Engineer: The target is a DUF1318 domain-containing protein from Sphingomonas: MTRALLLGGVLLLAAPGAAQTPALDAARNAGQIGERFDGYIGVASPVTPAVRSQVAAINIRRRTLYSNLAASRSATPQDVGITAGCQLLGRVGPGQAYMLLDGVWRRRGPGQPAPVPDYCG

The starting nanobody, numbered sequentially rather than by an antibody scheme, is: EVQLVESGGGVVQPGRSLRLSCAASGFTFSFSVMHWVRQAPGKGLEWIGNIYPGGNTNYNPSLKSLVTISRDDSTNTLYLQMNSLRAEDTAIYYCARPKPGEDVLDYWGKGTLVTVSS

A model of the two together, with the target as the first chain:
């Protein structure tokens, strides 16, 4: 039985093990998905529908987490996401894709430091 | 609360230019991707383009030569410059912000009406 959920916040499907799967890891290492400055995963180049669904599920979970933390801290979900983005960008491995404030997809070069922006402290 | 307020619409003659503004408040504008969308009478929504915090822009290919999106982070203001206006550019113009982590625009302004007429 297939349950199709509408784009725009109706993706309520929580994928088990959504943090890491072989297909998701392959897409990350191929530079097809990556961390964005705002704390969410973006799609830098075409991926399979399965990978796209996994990215969507992770982003829904992240948005819920950021909203809950924001409420408990008198902050905005946006500010929490940007702070999380600083940490997540610090985990970008060599060859993996990322996007900073300018909206440009890049790949971390061999021997280069993780792409943590100066505003992250 | 998030607020987006468009202004600068009105009646203009064909061939003229017009600059629309969108005043933003209630969020960190300087870290937000912002979009322009329009809706002509009796038609669906048409995406115009977006602009990232660093200034990089993406445009609907069919409108690319006619529009320019810019932003002023010091005044929390988004702009749409439209040139060589035609009757088919008659529409309500909206600025919008995407839902974080999704491809859905969920915060919208009330819109500003542009009528291109002799």
């Amino acid at each position: 039985m297939t349950r199709a959920l509408l784009l725009g916040g109706v993706l309520l499907l929580a994928a088990p093990g959504a943090a890491q799967t072989p297909a998701l890891d392959a897409a990350r290492n191929a530079g097809q998905i990556g961390e964005r400055f705002d704390g969410y995963i973006g799609v830098a180049s075409p991926v399979t529908p399965a990978v796209r669904s996994q990215v969507a599920a992770i982003n829904i979970r992240r948005r819920t987490l950021y909203s809950n933390l924001a409420a408990s801290r008198s902050a905005t979900p946006q500010d929490v996401g940007i702070t999380a983005g600083c940490q997540l960008l610090g985990r970008v491995g060599p060859g993996q894709a990322y996007m900073l404030l300018d909206g440009v997809w890049r790949r971390r070069g061999p021997g280069q430091p993780a792409p943590v922006p100066d505003y992250c402290g | 609360e998030v607020q987006l307020v468009e202004s600068g619409g009105g009646v203009v003659q064909p061939g003229r230019s017009l600059r629309l503004s969108c005043a933003a408040s209630g969020f960190t504008f300087s870290f937000s991707v912002m979009h322009w969308v329009r809706q002509a009478p009796g038609k669906g929504l048409e995406w115009i383009g977006n602009i990232y915090p660093g200034g990089n822009t993406n445009y609907n290919p069919s409108l690319k030569s006619l529009v320019t999106i810019s932003r002023d982070d010091s005044t929390n203001t988004l702009y749409l410059q439209m040139n060589s206006l035609r009757a088919e550019d008659t529409a309500i113009y909206y600025c919008a912000r995407p839902k974080p982590g999704e491809d859905v625009l969920d915060y919208w302004g009330k819109g500003t009406l542009v009528t291109v007429s002799s």

Analyst: All structures and binding effects here are computed, not measured.

Engineer: Is Y52W, in the binder's CDR2, an improvement or a regression?

Analyst: Neither; predicted binding is on par with the parent. Both aromatic rings rest against target M99, D102 and G103. Target F37 trades binder P53 for F31, and binder G54 loses its backbone hydrogen bond to target L101. The starting sequence remains the parent.

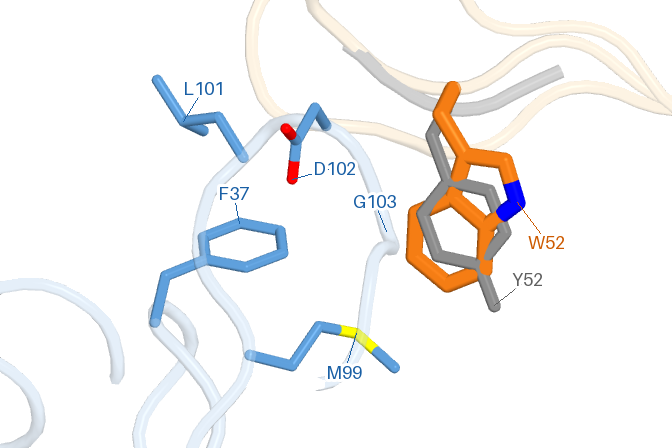
Y52W near target M99, D102 and G103, with the old side chain gray, the new one orange and target residues blue. Throughout, dashed lines are the polar contacts of just the one model drawn; the text goes by what most predictions agree on, which may be fewer bonds.

Engineer: Does binding drop with G101H, in CDR3?

Analyst: Yes, it is predicted to drop sharply. The glycine backbone hydrogen-bonds to target N59, whereas the histidine design has no reliable placement. The ring may be hard to accommodate in this loop.

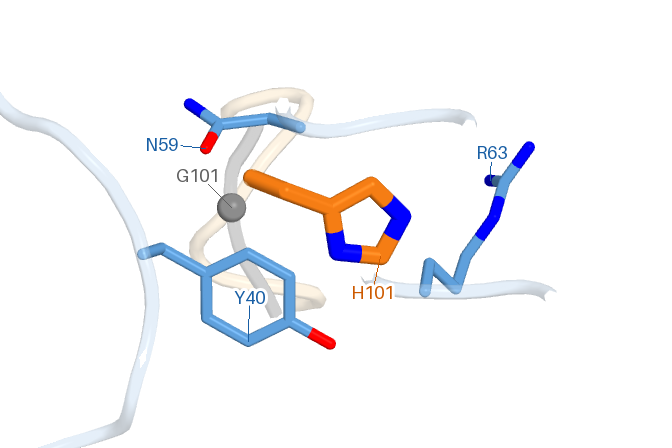
G101H beside target Y40, N59 and R63.

Engineer: How do P53N and G54R together, in CDR2, affect affinity?

Analyst: Predicted affinity decreases greatly. In the parent, the proline touches target F37 and L101, and the glycine bonds to that leucine's backbone. No dependable complex emerges for the pair, and neither substitution can be blamed alone.

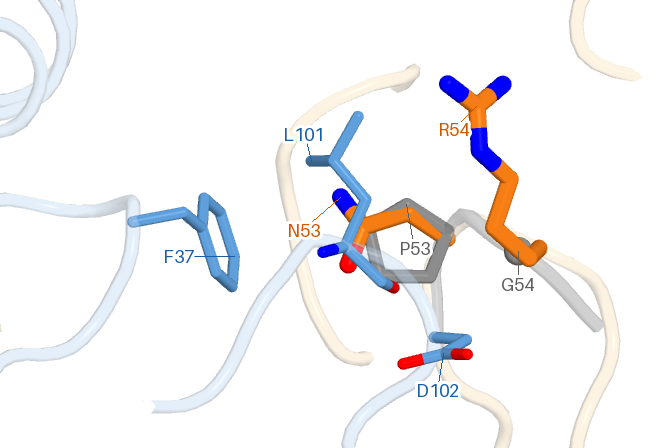
P53N and G54R near target F37, L101 and D102.

Engineer: What consequence does F31L, in CDR1, have?

Analyst: Modelled binding becomes much weaker. The phenylalanine lies against a hydrophobic patch of target I82, L101 and Y119, and with leucine the binding mode is uncertain. Leucine is also hydrophobic, so the ring's size and flat shape probably matter.

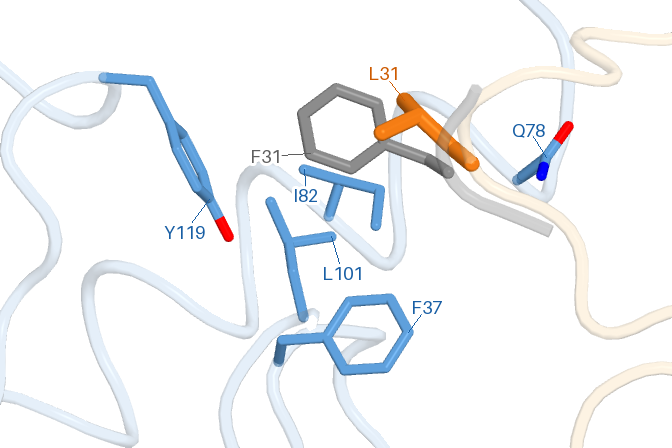
F31L with target I82, L101 and Y119.

Engineer: What is the expected affinity change for F27A, also in CDR1?

Analyst: A large decrease. Binder F27 only grazes target Q78, and the alanine design cannot be placed reliably, so contacts do not explain it. The ring may support the loop's own fold.

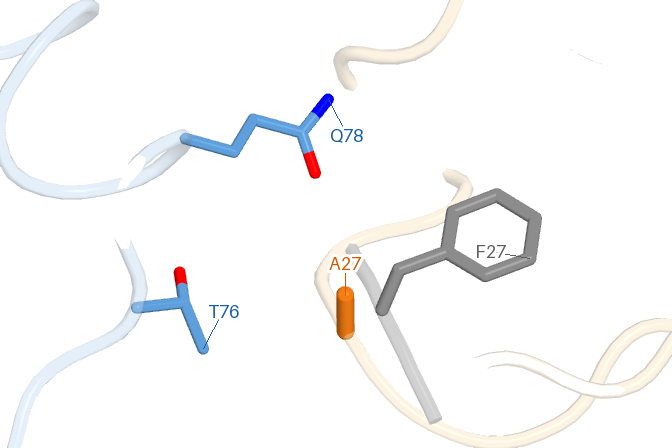
F27A near target T76 and Q78.

Engineer: Does T28L, next along the loop, sacrifice binding strength?

Analyst: No, predicted strength is preserved. Leucine gives up threonine's hydrogen bond to target D79, but keeps the backbone bond to target Q78 and adds packing there, which may compensate. The parent stays.

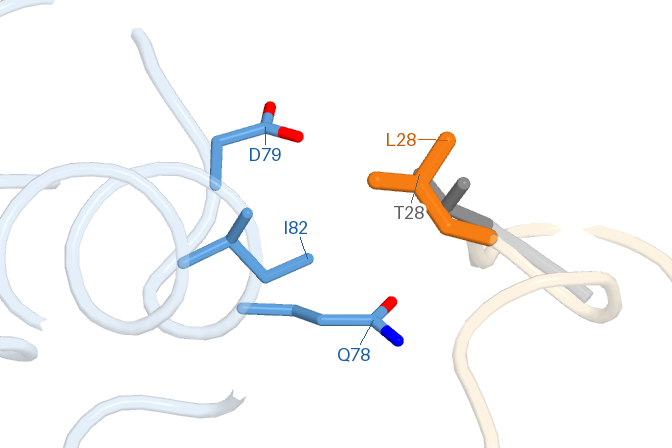
T28L beside target Q78, D79 and I82.

Engineer: Does G101I improve on the parent or fall behind it?

Analyst: It is predicted to fall behind. Isoleucine contacts target Y40, N59, I60 and R63, and binder P100 gains a backbone bond to target R36. However, glycine's bond to target N59 goes, binder K99 leaves target R63, and binder Y52 leaves target M99. The added bulk seems to shift the fit elsewhere.

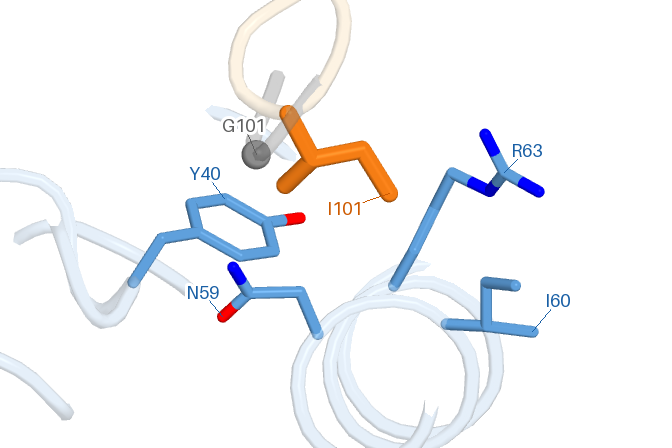
G101I with target Y40, N59, I60 and R63.

Engineer: Judge Y52A: does binding drop?

Analyst: Yes, computed binding drops. Alanine removes the ring that covers target M99, D102 and G103. Lost packing is the likely cause, though the new arrangement is uncertain.

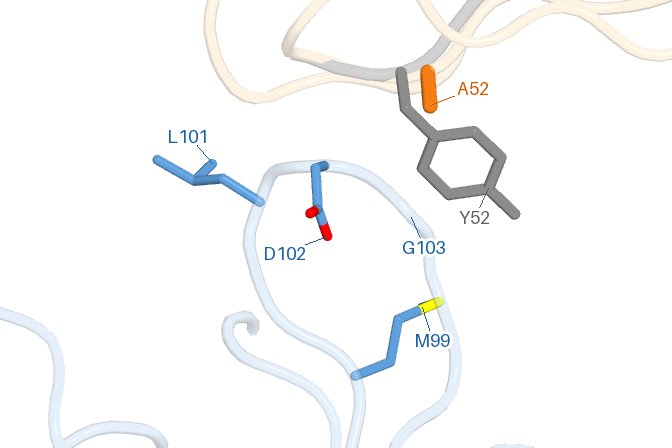
Y52A near target M99, D102 and G103.

Engineer: Evaluate the effect of F31W with G101L.

Analyst: Predicted affinity decreases steeply. The pair enlarges both the ring against target I82, L101 and Y119 and the residue bonded to target N59. Crowding is plausible, but there is no trustworthy structure, and the two effects cannot be separated.

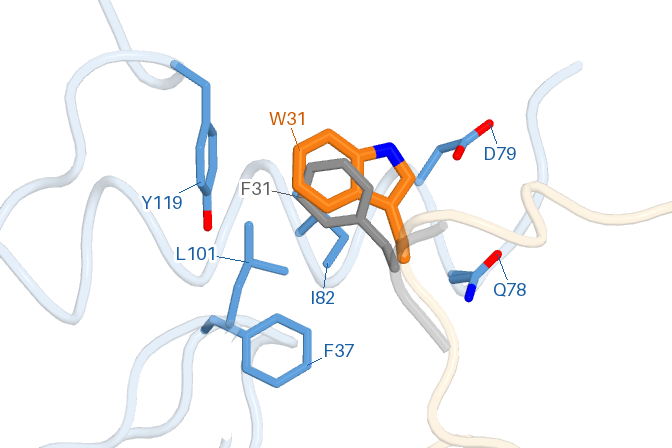
F31W with target F37, I82, L101 and Y119.

Engineer: What does T28H do to binding?

Analyst: Predicted binding is unchanged. Histidine keeps the backbone bond to target Q78 and the hydrogen bond to target D79. Its extra packing against that glutamine brings no evident benefit, so the parent stays.

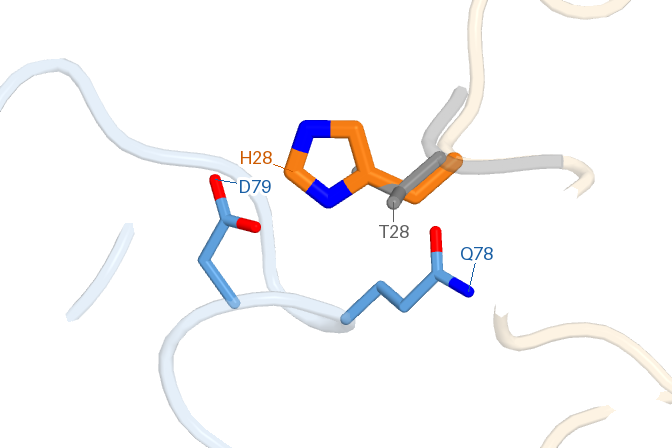
T28H beside target Q78 and D79.

Engineer: What affinity change is expected for P53L with G101I?

Analyst: A large decrease. The parent's proline meets target F37 and L101, and its glycine bonds to target N59, but this design finds no convincing position. G101I alone costs less, suggesting that replacing the rigid proline adds to the harm.

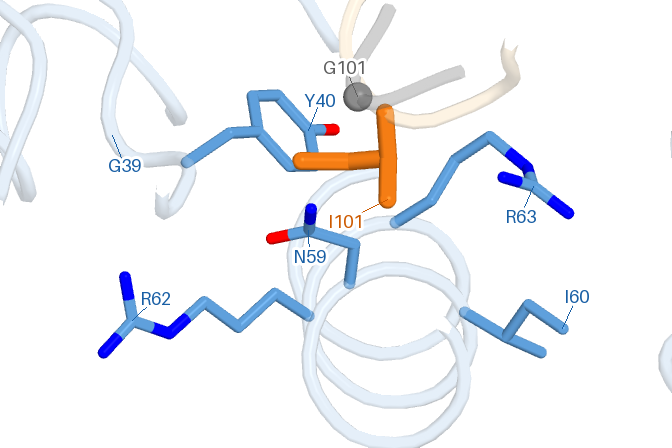
G101I, overlaid on the parent's pose, with target Y40, N59, I60 and R63.

Engineer: Does T28N with Y52W sacrifice strength?

Analyst: No, predicted strength improves, and this design becomes the parent. Asparagine keeps threonine's bonds to target Q78 and D79. Tryptophan retains tyrosine's contacts and also reaches target F37. As with Y52W alone, that phenylalanine trades binder P53 for F31, and binder G54 loses its backbone bond. Y52W alone is neutral and T28N has no separate design, so the gain may need both.

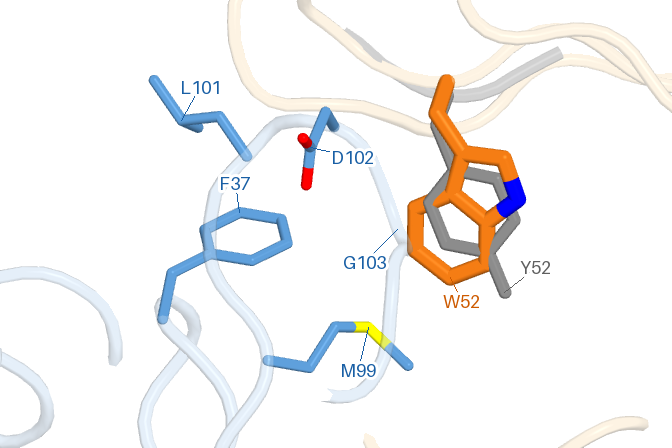
Y52W with target F37, M99, D102 and G103.

Engineer: Is G54A an improvement or a regression over this parent?

Analyst: A predicted improvement, and it is carried forward. Glycine has no lasting target contact in this parent. Alanine restores the backbone bond to target L101 and nestles against target L101 and D102, while binder N56 also meets that aspartate. A methyl group may both fill space and steady the loop.

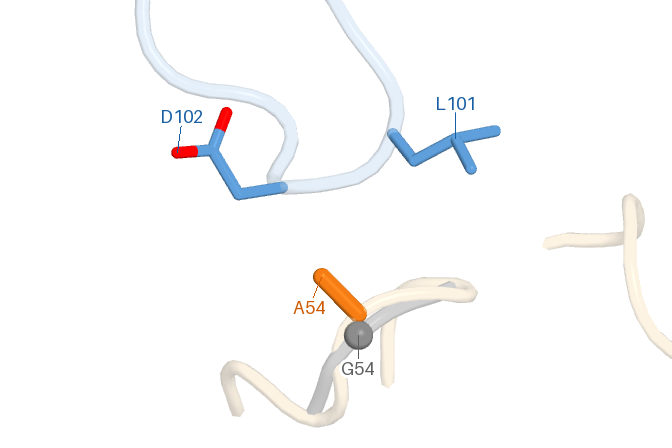
G54A beside target L101 and D102.

Engineer: Does binding drop with P98Q, in CDR3?

Analyst: No, it is predicted to climb substantially, and the substitution joins the parent. Neither residue makes a persistent target contact, so direct interactions do not explain the gain. Binder G101 does acquire a backbone hydrogen bond to target D38. Replacing proline may let CDR3 adopt a better-fitting shape.

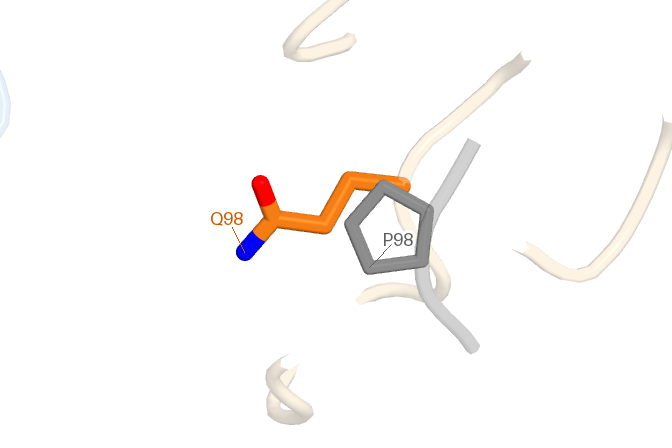
P98Q, with no target residue near enough to show.

Engineer: How does W52L affect affinity?

Analyst: Computed affinity decreases. Tryptophan spans target F37, M99, D102 and G103, while leucine reaches only the last of these. Together with Y52A, this suggests that the surface needs a broad aromatic ring.

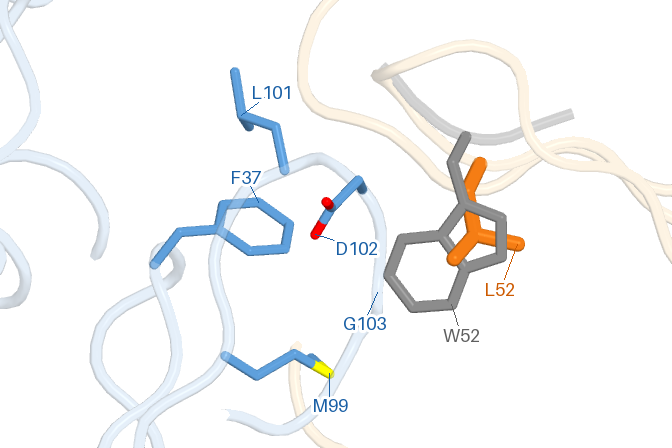
W52L near target F37, M99, D102 and G103.

Engineer: What consequence does A54G have?

Analyst: Predicted binding becomes weaker. Glycine loses alanine's packing and its backbone bond to target L101, and binder N56 no longer rests on target D102. This mirrors G54A, so alanine stays.

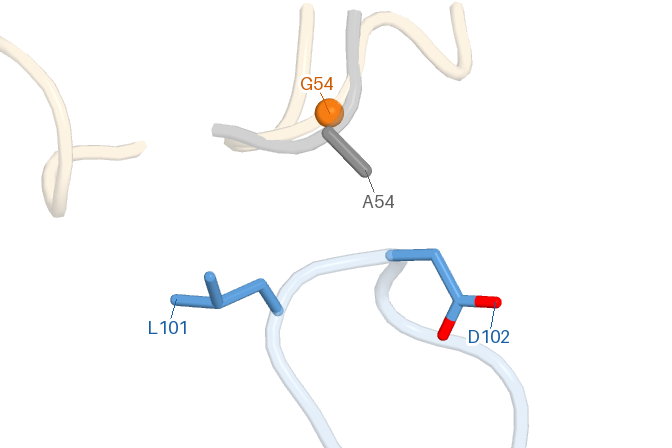
A54G beside target L101 and D102.

Engineer: What is the expected affinity change for E102Q, in CDR3?

Analyst: None to speak of. Glutamine loses the salt bridge to target R63 but still lies against it. The charge pair apparently adds little, perhaps because water competes for both groups. The parent keeps glutamate.

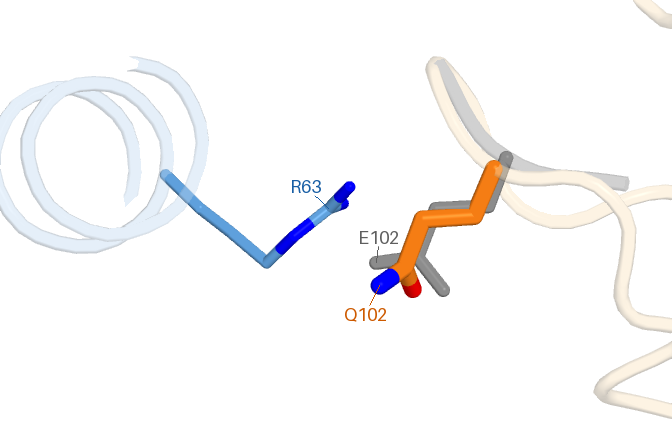
E102Q next to target R63.

Engineer: Does N28T with K99R, in CDR3, cost binding strength?

Analyst: No, modelled strength is preserved, and the parent stays. Threonine keeps the bonds to target Q78 and D79, with less packing. Arginine, like lysine, sits against the similarly charged target R63, and binder P100 gains contact with target D38. Unless the substitutions offset each other, asparagine is not essential here.

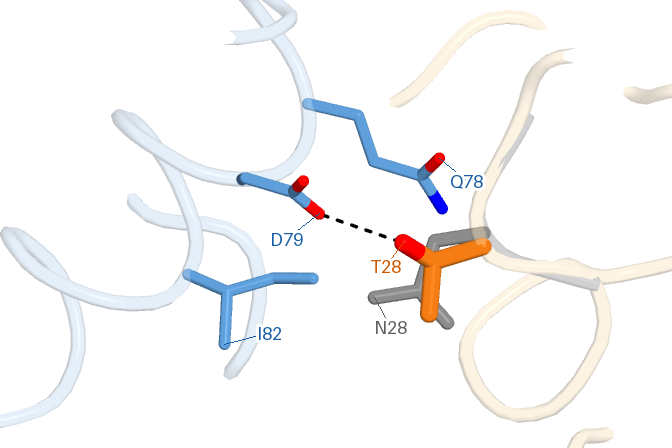
N28T near target Q78, D79 and I82.

Engineer: Is N56I, in CDR2, an improvement or a regression?

Analyst: A predicted regression. Both side chains touch target D102, but only asparagine hydrogen-bonds to its backbone. Losing that polar partner probably explains the cost.

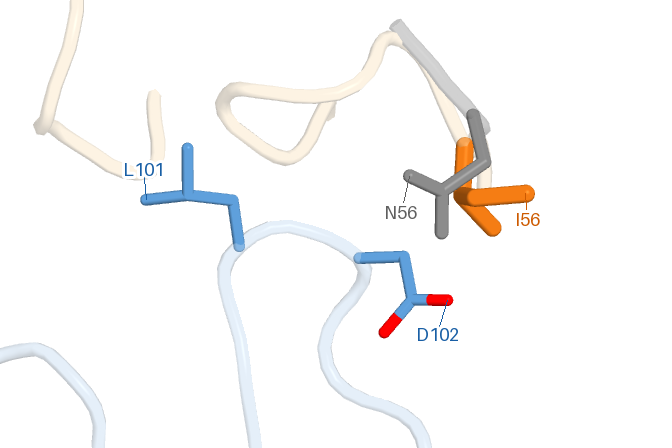
N56I beside target L101 and D102.

Engineer: Which design is best overall?

Analyst: The one carrying T28N, Y52W, G54A and P98Q, which has a confidently modelled interface and is predicted to bind far better than the start: EVQLVESGGGVVQPGRSLRLSCAASGFNFSFSVMHWVRQAPGKGLEWIGNIWPAGNTNYNPSLKSLVTISRDDSTNTLYLQMNSLRAEDTAIYYCARQKPGEDVLDYWGKGTLVTVSS

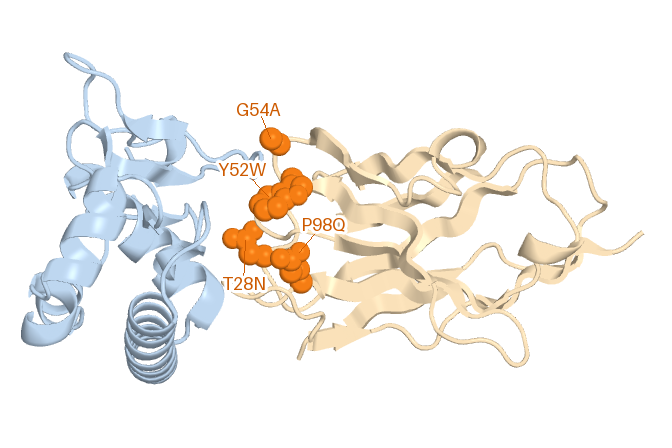
The final complex, with the target pale blue, the binder pale orange and side chains that differ from the start as orange spheres.

Engineer: What does this target want from a binder?

Analyst: The predictions favor two aromatic anchors: binder F31 against target F37, I82, L101 and Y119, and tryptophan or tyrosine at binder position 52 over target M99, D102 and G103. Nearby, they favor keeping binder P53, with small A54 and polar N56 bonding to the backbone of that target loop.

Binder position 28 tolerates several side chains, all keeping a backbone bond to Q78 in a target helix. In CDR3, the predictions favor glutamine over proline at 98 and glycine at 101, while the charge at 102 seems optional. They argue against bulk at binder 101, smaller aliphatic residues at 31 or 52, isoleucine at 56, and stripping the ring from F27, despite its slight contact with the target.